Variants of a minibinder against ClpS

The target was the ATP-dependent Clp protease adapter protein ClpS from Planctomycetota.

Target sequence: MASKSNAAVAEPEVATAAEPRQKRRQKPKRQPRYHVILWNDDDHTYSYVIQMMQKLFGHPQEKGFQIAEQVDKQGRAVCLTTTFEHAELKRDQIHAFGPDPGIPRCKGSMSATIEPETDVEN

Starting binder sequence: SLEDIKVLVKQYKKRYAEIKSIYENHLKKLEEAVENGDPIEEIEEILDMVEDLAGGFGSIFRQFQRFVKREIKEMKQ

Computed backbone of the complex, before any changes:
Amino acid sequence: MASKSNAAVAEPEVATAAEPRQKRRQKPKRQPRYHVILWNDDDHTYSYVIQMMQKLFGHPQEKGFQIAEQVDKQGRAVCLTTTFEHAELKRDQIHAFGPDPGIPRCKGSMSATIEPETDVEN
Amino acid sequence: SLEDIKVLVKQYKKRYAEIKSIYENHLKKLEEAVENGDPIEEIEEILDMVEDLAGGFGSIFRQFQRFVKREIKEMKQ
């Protein structure tokens, strides 16, 4: 993490010419990104996930449904990719969201974790 | 218990109605996108979402079925 990503406002054509002439005065181009992961637990309905995604992340109902289905079928889904501190807040909000009143045996919130974003060349 | 199953059935009906509403809204968005001549890529995205929502009726039923079967199994013990 020693290097830092782009300066605040960079023109595209100039940025490509800026090699490390200034000994890393050009901070790394991107901040590290983190995924907030929602995990399946068989104690929460699709509607619970949809409402939580809308309330905590502002996701529209259709995206909330896609996340719910991915959690159900694949065991986990990415809710948001953001800075580490923001991801911590969202994980804590998921953990505080509460039980699903539609499931009599449900004891509390769903589980979430934070993962570093995998390196993707783009 | 049967009381827990009654709750599950009531909640399933509510969840079904919610998914139905989302599905119908996206069908309307698809119709409007076609009528407005929106870019083909946008129309395709809406259609893909409609497909996901259509499959979602089965998904919510299978989850409901798992919950009910879990209750029935406990009652048989």

Nothing was measured experimentally; all structures and binding outcomes are computational predictions.

1. The first change to the starting binder was p.Glu71Gln, in helix 2, where the glutamate formed a salt bridge with target Arg105. The variant was predicted to perform on a par with the parent, meaning the best design so far, and was not carried forward. Gln71 had no steady target contact. Elsewhere, binder Val7 gained contact with target Gly102, binder Arg15 and Gln63 made new contacts with target Tyr46, and binder His26 lost its hydrogen bond to target Glu62. The salt bridge seemed dispensable, although these shifts may have offset its loss.

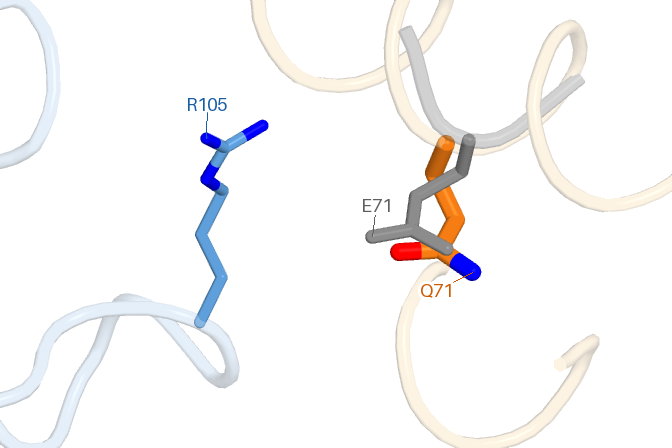
The p.Glu71Gln change, with the old side chain in gray, the new one in orange and target Arg105 in blue. These views use one predicted model apiece and draw its polar contacts as dashes; the text counts only contacts that most of the models share.

2. The change p.Gln11Lys replaced a helix 1 glutamine that rested against target Gly102. Carrying it, the binder was expected to attach less firmly. The variant could not be placed reliably on the target. A longer, positively charged side chain may have fitted poorly against this target loop.

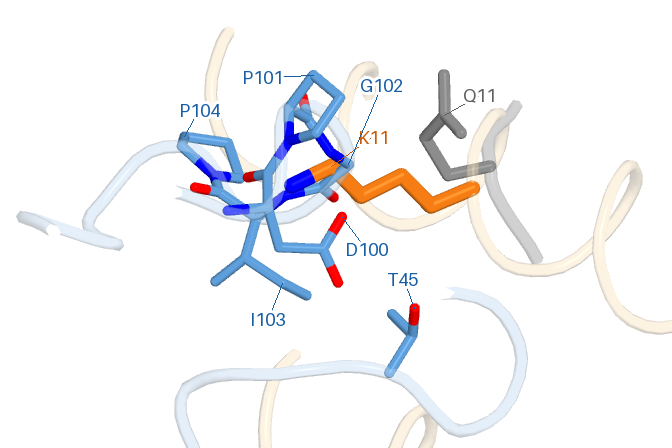
The p.Gln11Lys variant laid onto the parent's pose, beside target Thr45 and Asp100 through Pro104.

3. In helix 2, p.Arg70Leu replaced an arginine that paired with target Asp43 and lay against target Arg105 despite their like charges. The change was predicted to disfavor binding. No dependable binding geometry emerged. Leucine removed the possible repulsion, but losing the salt bridge probably cost more.

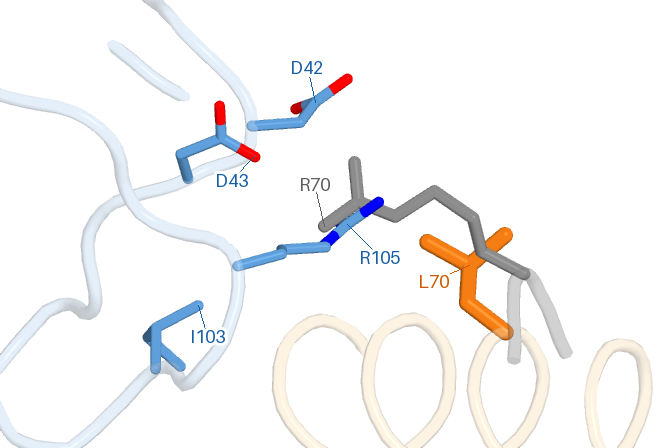
The p.Arg70Leu change with target Asp42, Asp43, Ile103 and Arg105.

4. The change p.Leu53Val shortened a helix 2 side chain that packed against target Phe65. Owing to it, the modelled complex weakened, and its arrangement became uncertain. Valine branches at the beta carbon, which could both spoil the fit against the aromatic ring and make the helix less favorable.

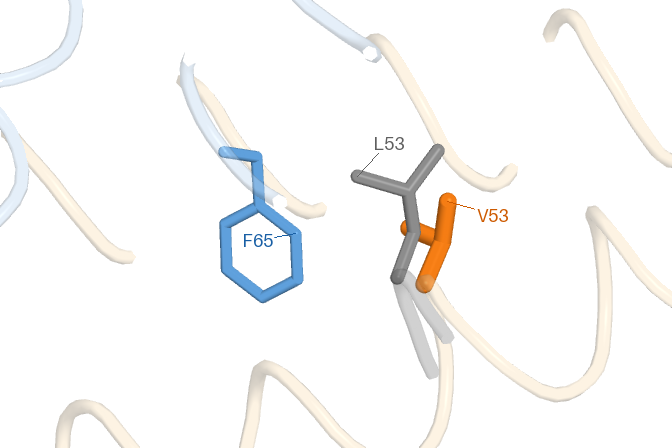
The p.Leu53Val change beside target Phe65.

5. Near the start of helix 1, p.Asp4Tyr replaced an aspartate that touched target Pro104. The computed verdict was a loss, with no trustworthy contacts to inspect. Aromatic rings often stack well on proline, but this site may have lacked room, or the helix may have benefited from a negative charge near its N-terminus.

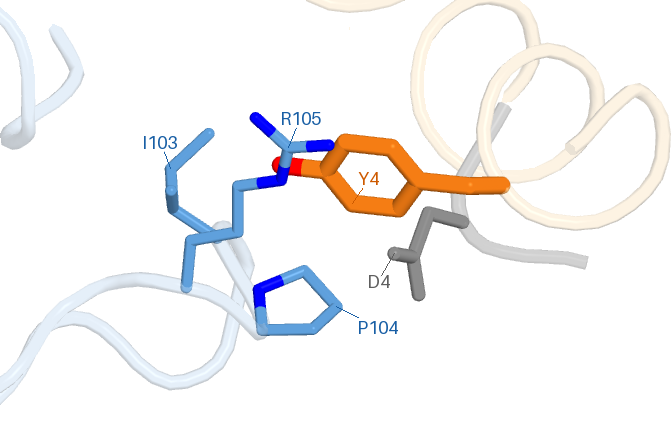
The p.Asp4Tyr change with target Ile103, Pro104 and Arg105.

6. The change p.Ser59Tyr enlarged a helix 2 residue that sat against target Tyr46 and hydrogen-bonded to target Glu69. This form was predicted to perform worse than the parent, and its position on the target was unresolved. Serine probably suited a tight, partly polar space that could not take a ring.

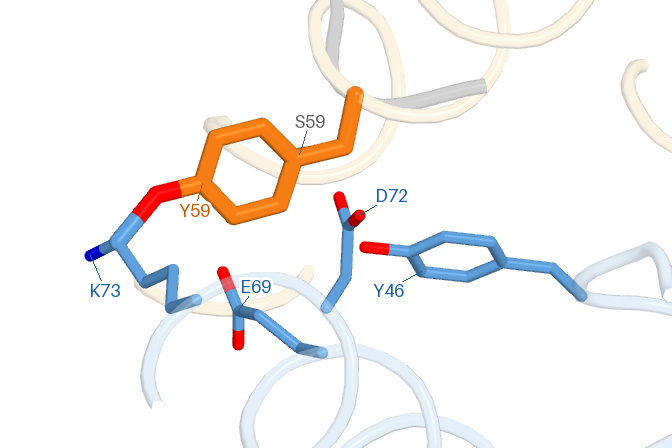
The p.Ser59Tyr change among target Tyr46, Glu69, Asp72 and Lys73.

7. In helix 1, p.Leu8Trp replaced a leucine in contact with target Pro104. With tryptophan there, the binder was expected to hold less firmly. The prediction gave no clear placement. The bulky indole may have crowded a loop that leucine already fitted.

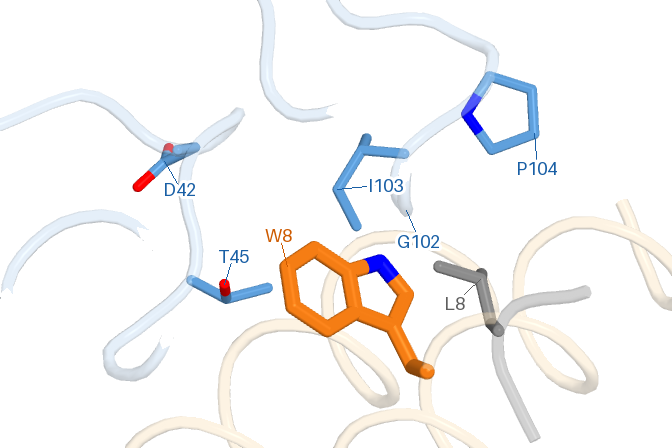
The p.Leu8Trp change with target Asp42, Thr45, Gly102, Ile103 and Pro104.

8. Further along helix 1, p.Ile22Lys replaced an isoleucine that leaned on target Gln61. The change was computed to disfavor binding, and the lysine's contacts could not be established. Exchanging a compact hydrophobic group for a flexible, charged one plausibly sacrificed packing.

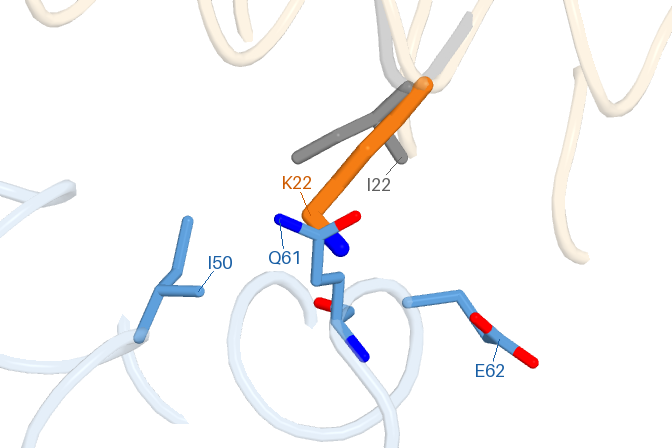
The p.Ile22Lys variant laid onto the parent's pose, with target Ile50, Gln61 and Glu62.

9. The change p.Glu71Leu put a hydrophobic residue in place of the helix 2 glutamate paired with target Arg105. As a result, the predicted complex weakened and had no well-defined geometry. Glutamine had given up the same salt bridge without penalty, so the likelier problem was a nonpolar side chain in polar surroundings.

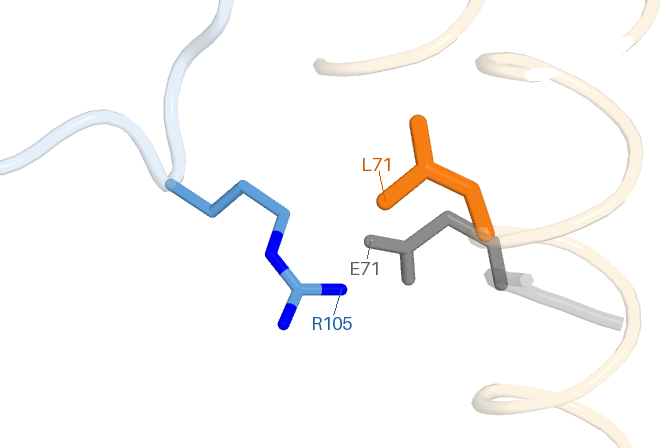
The p.Glu71Leu change beside target Arg105.

10. With p.Arg70His, an imidazole replaced the binder arginine that bridged to target Asp43 and touched target Arg105. The predicted verdict was a loss, and the binder's placement was unreliable. Histidine is shorter and mostly neutral, so both it and leucine suggested that this position needed arginine's reach, its charge, or both.

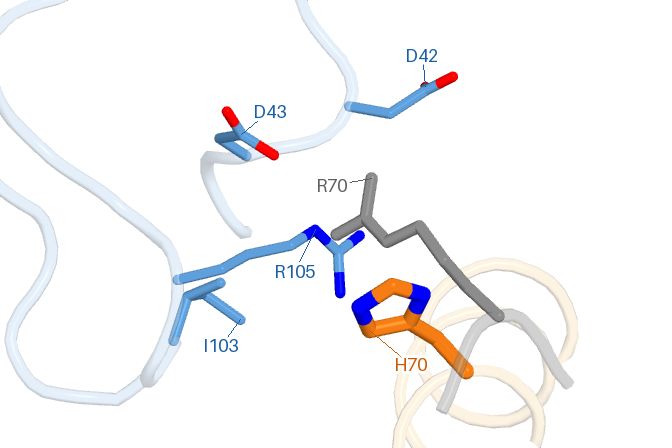
The p.Arg70His change with target Asp42, Asp43, Ile103 and Arg105.

11. One turn earlier in helix 2, p.Arg66Val replaced an arginine that formed salt bridges with target Asp42 and Asp72. In the prediction, this form performed worse than the parent. No convincing complex was obtained. Valine could neither reach nor balance these carboxylates, which probably removed an electrostatic anchor.

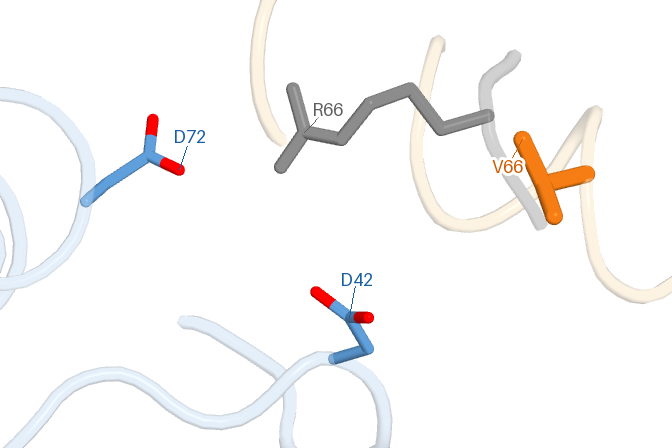
The p.Arg66Val change with target Asp42 and Asp72.

12. The change p.Gly56Gln added a side chain in helix 2, where glycine only grazed target Phe65 and Glu69. Carrying it, the binder was expected to attach less firmly. Where the glutamine would sit remained unclear. The absence of a side chain may have been what let the helix approach the target closely.

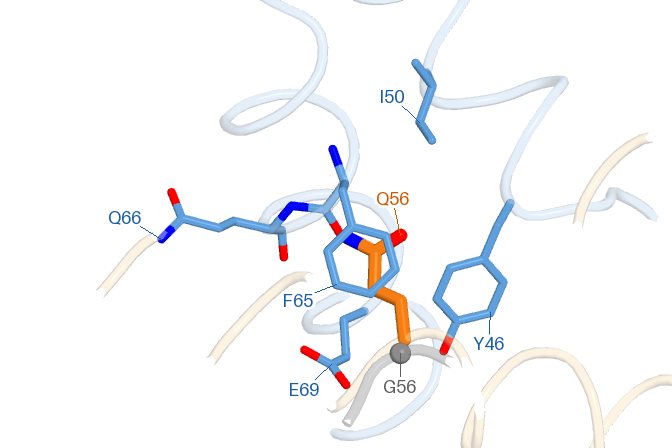
The p.Gly56Gln variant laid onto the parent's pose, with target Tyr46, Ile50, Phe65, Gln66 and Glu69.

13. In helix 2, p.Gln63Lys replaced a glutamine that hydrogen-bonded to the backbone of target His44 and lay against target Tyr46. The change was predicted to disfavor binding and left the interface poorly defined. An amide can both donate and accept hydrogen bonds, and lysine, a charged donor, probably could not reproduce its fit to the backbone.

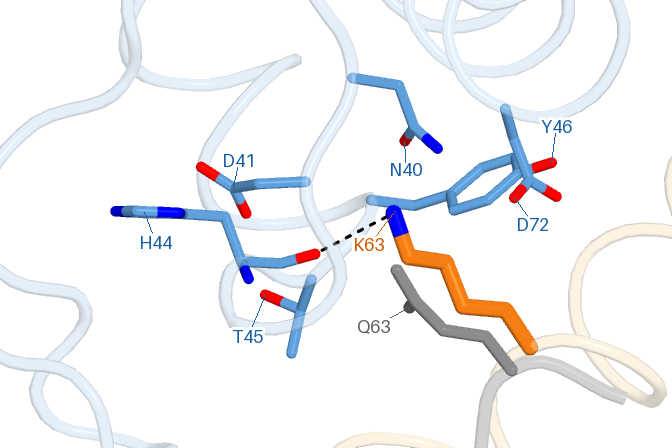
The p.Gln63Lys change with nearby target residues, including His44, Thr45 and Tyr46.

14. The change p.Asp52Gln replaced a helix 2 aspartate that hydrogen-bonded to target Gln66. Owing to it, the modelled complex strengthened greatly, and this variant became the parent. Gln52 kept that bond, added one to target Glu69 and packed against target Phe65 and Gln66, although binder His26 lost its hydrogen bond to target Glu62. The longer, neutral amide likely reached further across the target helix while removing a negative charge near target Glu69.

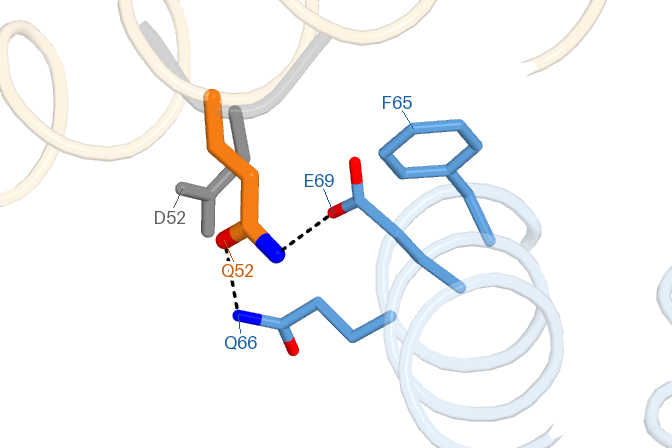
The p.Asp52Gln change with target Phe65, Gln66 and Glu69.

15. On the parent carrying Gln52, p.Leu53Ile altered the neighboring leucine, which contacted target Phe65. The computed verdict was a large loss, and leucine was retained. The variant had no credible docked arrangement. Isoleucine matches leucine in size but shares valine's beta branch, so the two changes here pointed to shape or helix preference more than volume.

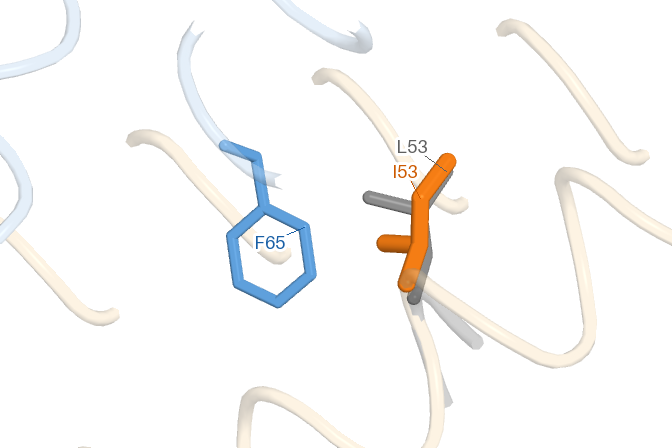
The p.Leu53Ile variant laid onto the parent's pose, beside target Phe65.

16. In helix 1, p.His26Asn replaced a histidine that still touched target Glu62 but no longer hydrogen-bonded to it. This form was predicted to perform better than the parent and replaced it, with Gln52 retained. Asn26 both touched and hydrogen-bonded to target Glu62. Binder Lys29 gained a salt bridge to the same glutamate, and binder Arg15 gained a hydrogen bond to target Thr45. The smaller amide may have offered a better-placed donor while leaving room for the lysine.

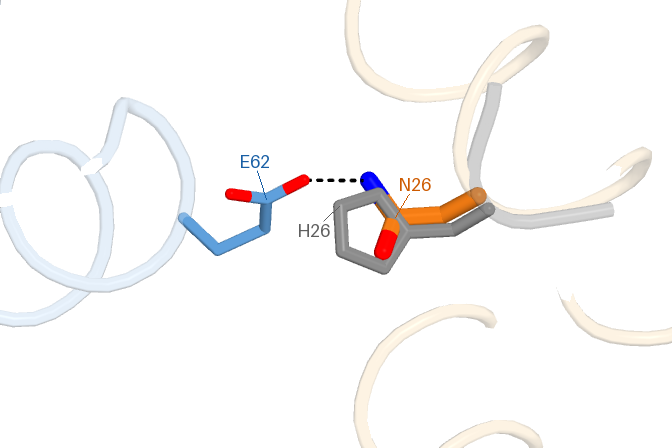
The p.His26Asn change beside target Glu62.

17. The change p.Arg15Asp reversed a charge in helix 1, where arginine touched target Thr45 and Ser47, hydrogen-bonded to the threonine and formed a salt bridge with target Asp100. Carrying it, the binder was expected to attach more firmly, and the change was kept. Asp15 hydrogen-bonded to target Ser47. Binder Gln11 gained packing against target Thr45, as did binder Glu18 against target Ser47 and Ile50, while binder Glu71 lost its bridge to target Arg105. A shorter side chain may have let helix 1 settle closer, though the contacts did not fully explain why this outweighed the lost salt bridges.

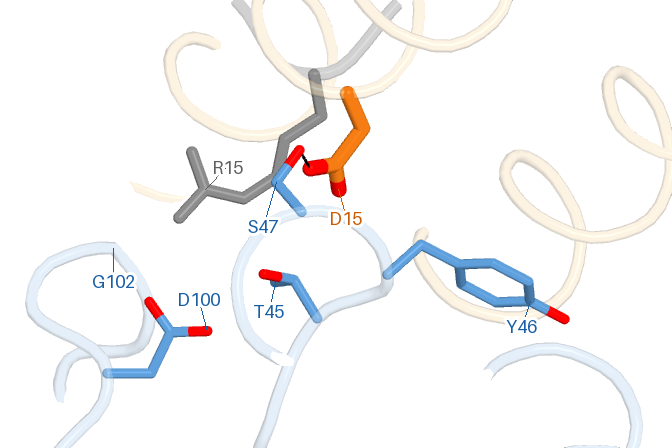
The p.Arg15Asp change with target Thr45, Tyr46, Ser47, Asp100 and Gly102.

The best design combined p.Asp52Gln, p.His26Asn and p.Arg15Asp. It was predicted to bind far better than the starting binder, and its interface was modelled with confidence.

Final binder sequence: SLEDIKVLVKQYKKDYAEIKSIYENNLKKLEEAVENGDPIEEIEEILDMVEQLAGGFGSIFRQFQRFVKREIKEMKQ

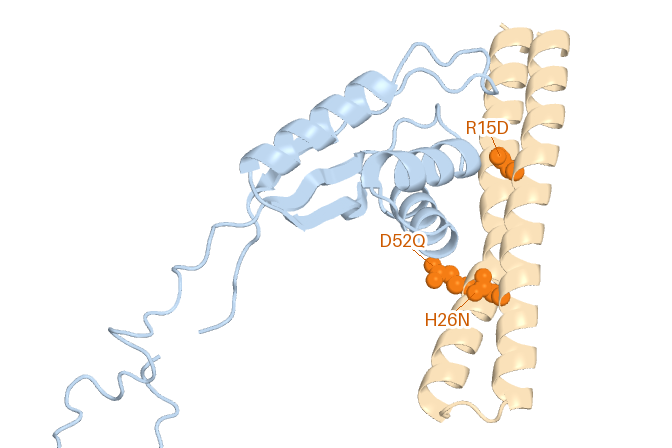
The final complex, with the target in pale blue, the binder in pale orange and the changed side chains as orange spheres.

Along the target helix bearing Glu62, Gln66 and Glu69, the predictions favored neutral hydrogen-bonding side chains of suitable length: binder Gln52, the largest gain, together with Asn26 and Ser59, supported by the charged Lys29. Near target Phe65, they favored leucine at binder position 53 and glycine at 56. Further along binder helix 2, Gln63 met the target backbone, while Arg66 and Arg70 paired with target Asp42, Asp43 and Asp72. On binder helix 1, the preferred residues were Asp4, Leu8 and Gln11 against the target loop from Gly102 to Pro104, a short Asp15 beside target Ser47, and hydrophobic Ile22 against target Gln61.

The predictions argued against added bulk at binder positions 4, 8, 56 and 59, beta branching at 53, lysine at 11, 22 and 63, and shorter, neutral replacements for the arginines at 66 and 70. Binder position 71 appeared to need a polar side chain more than a salt bridge.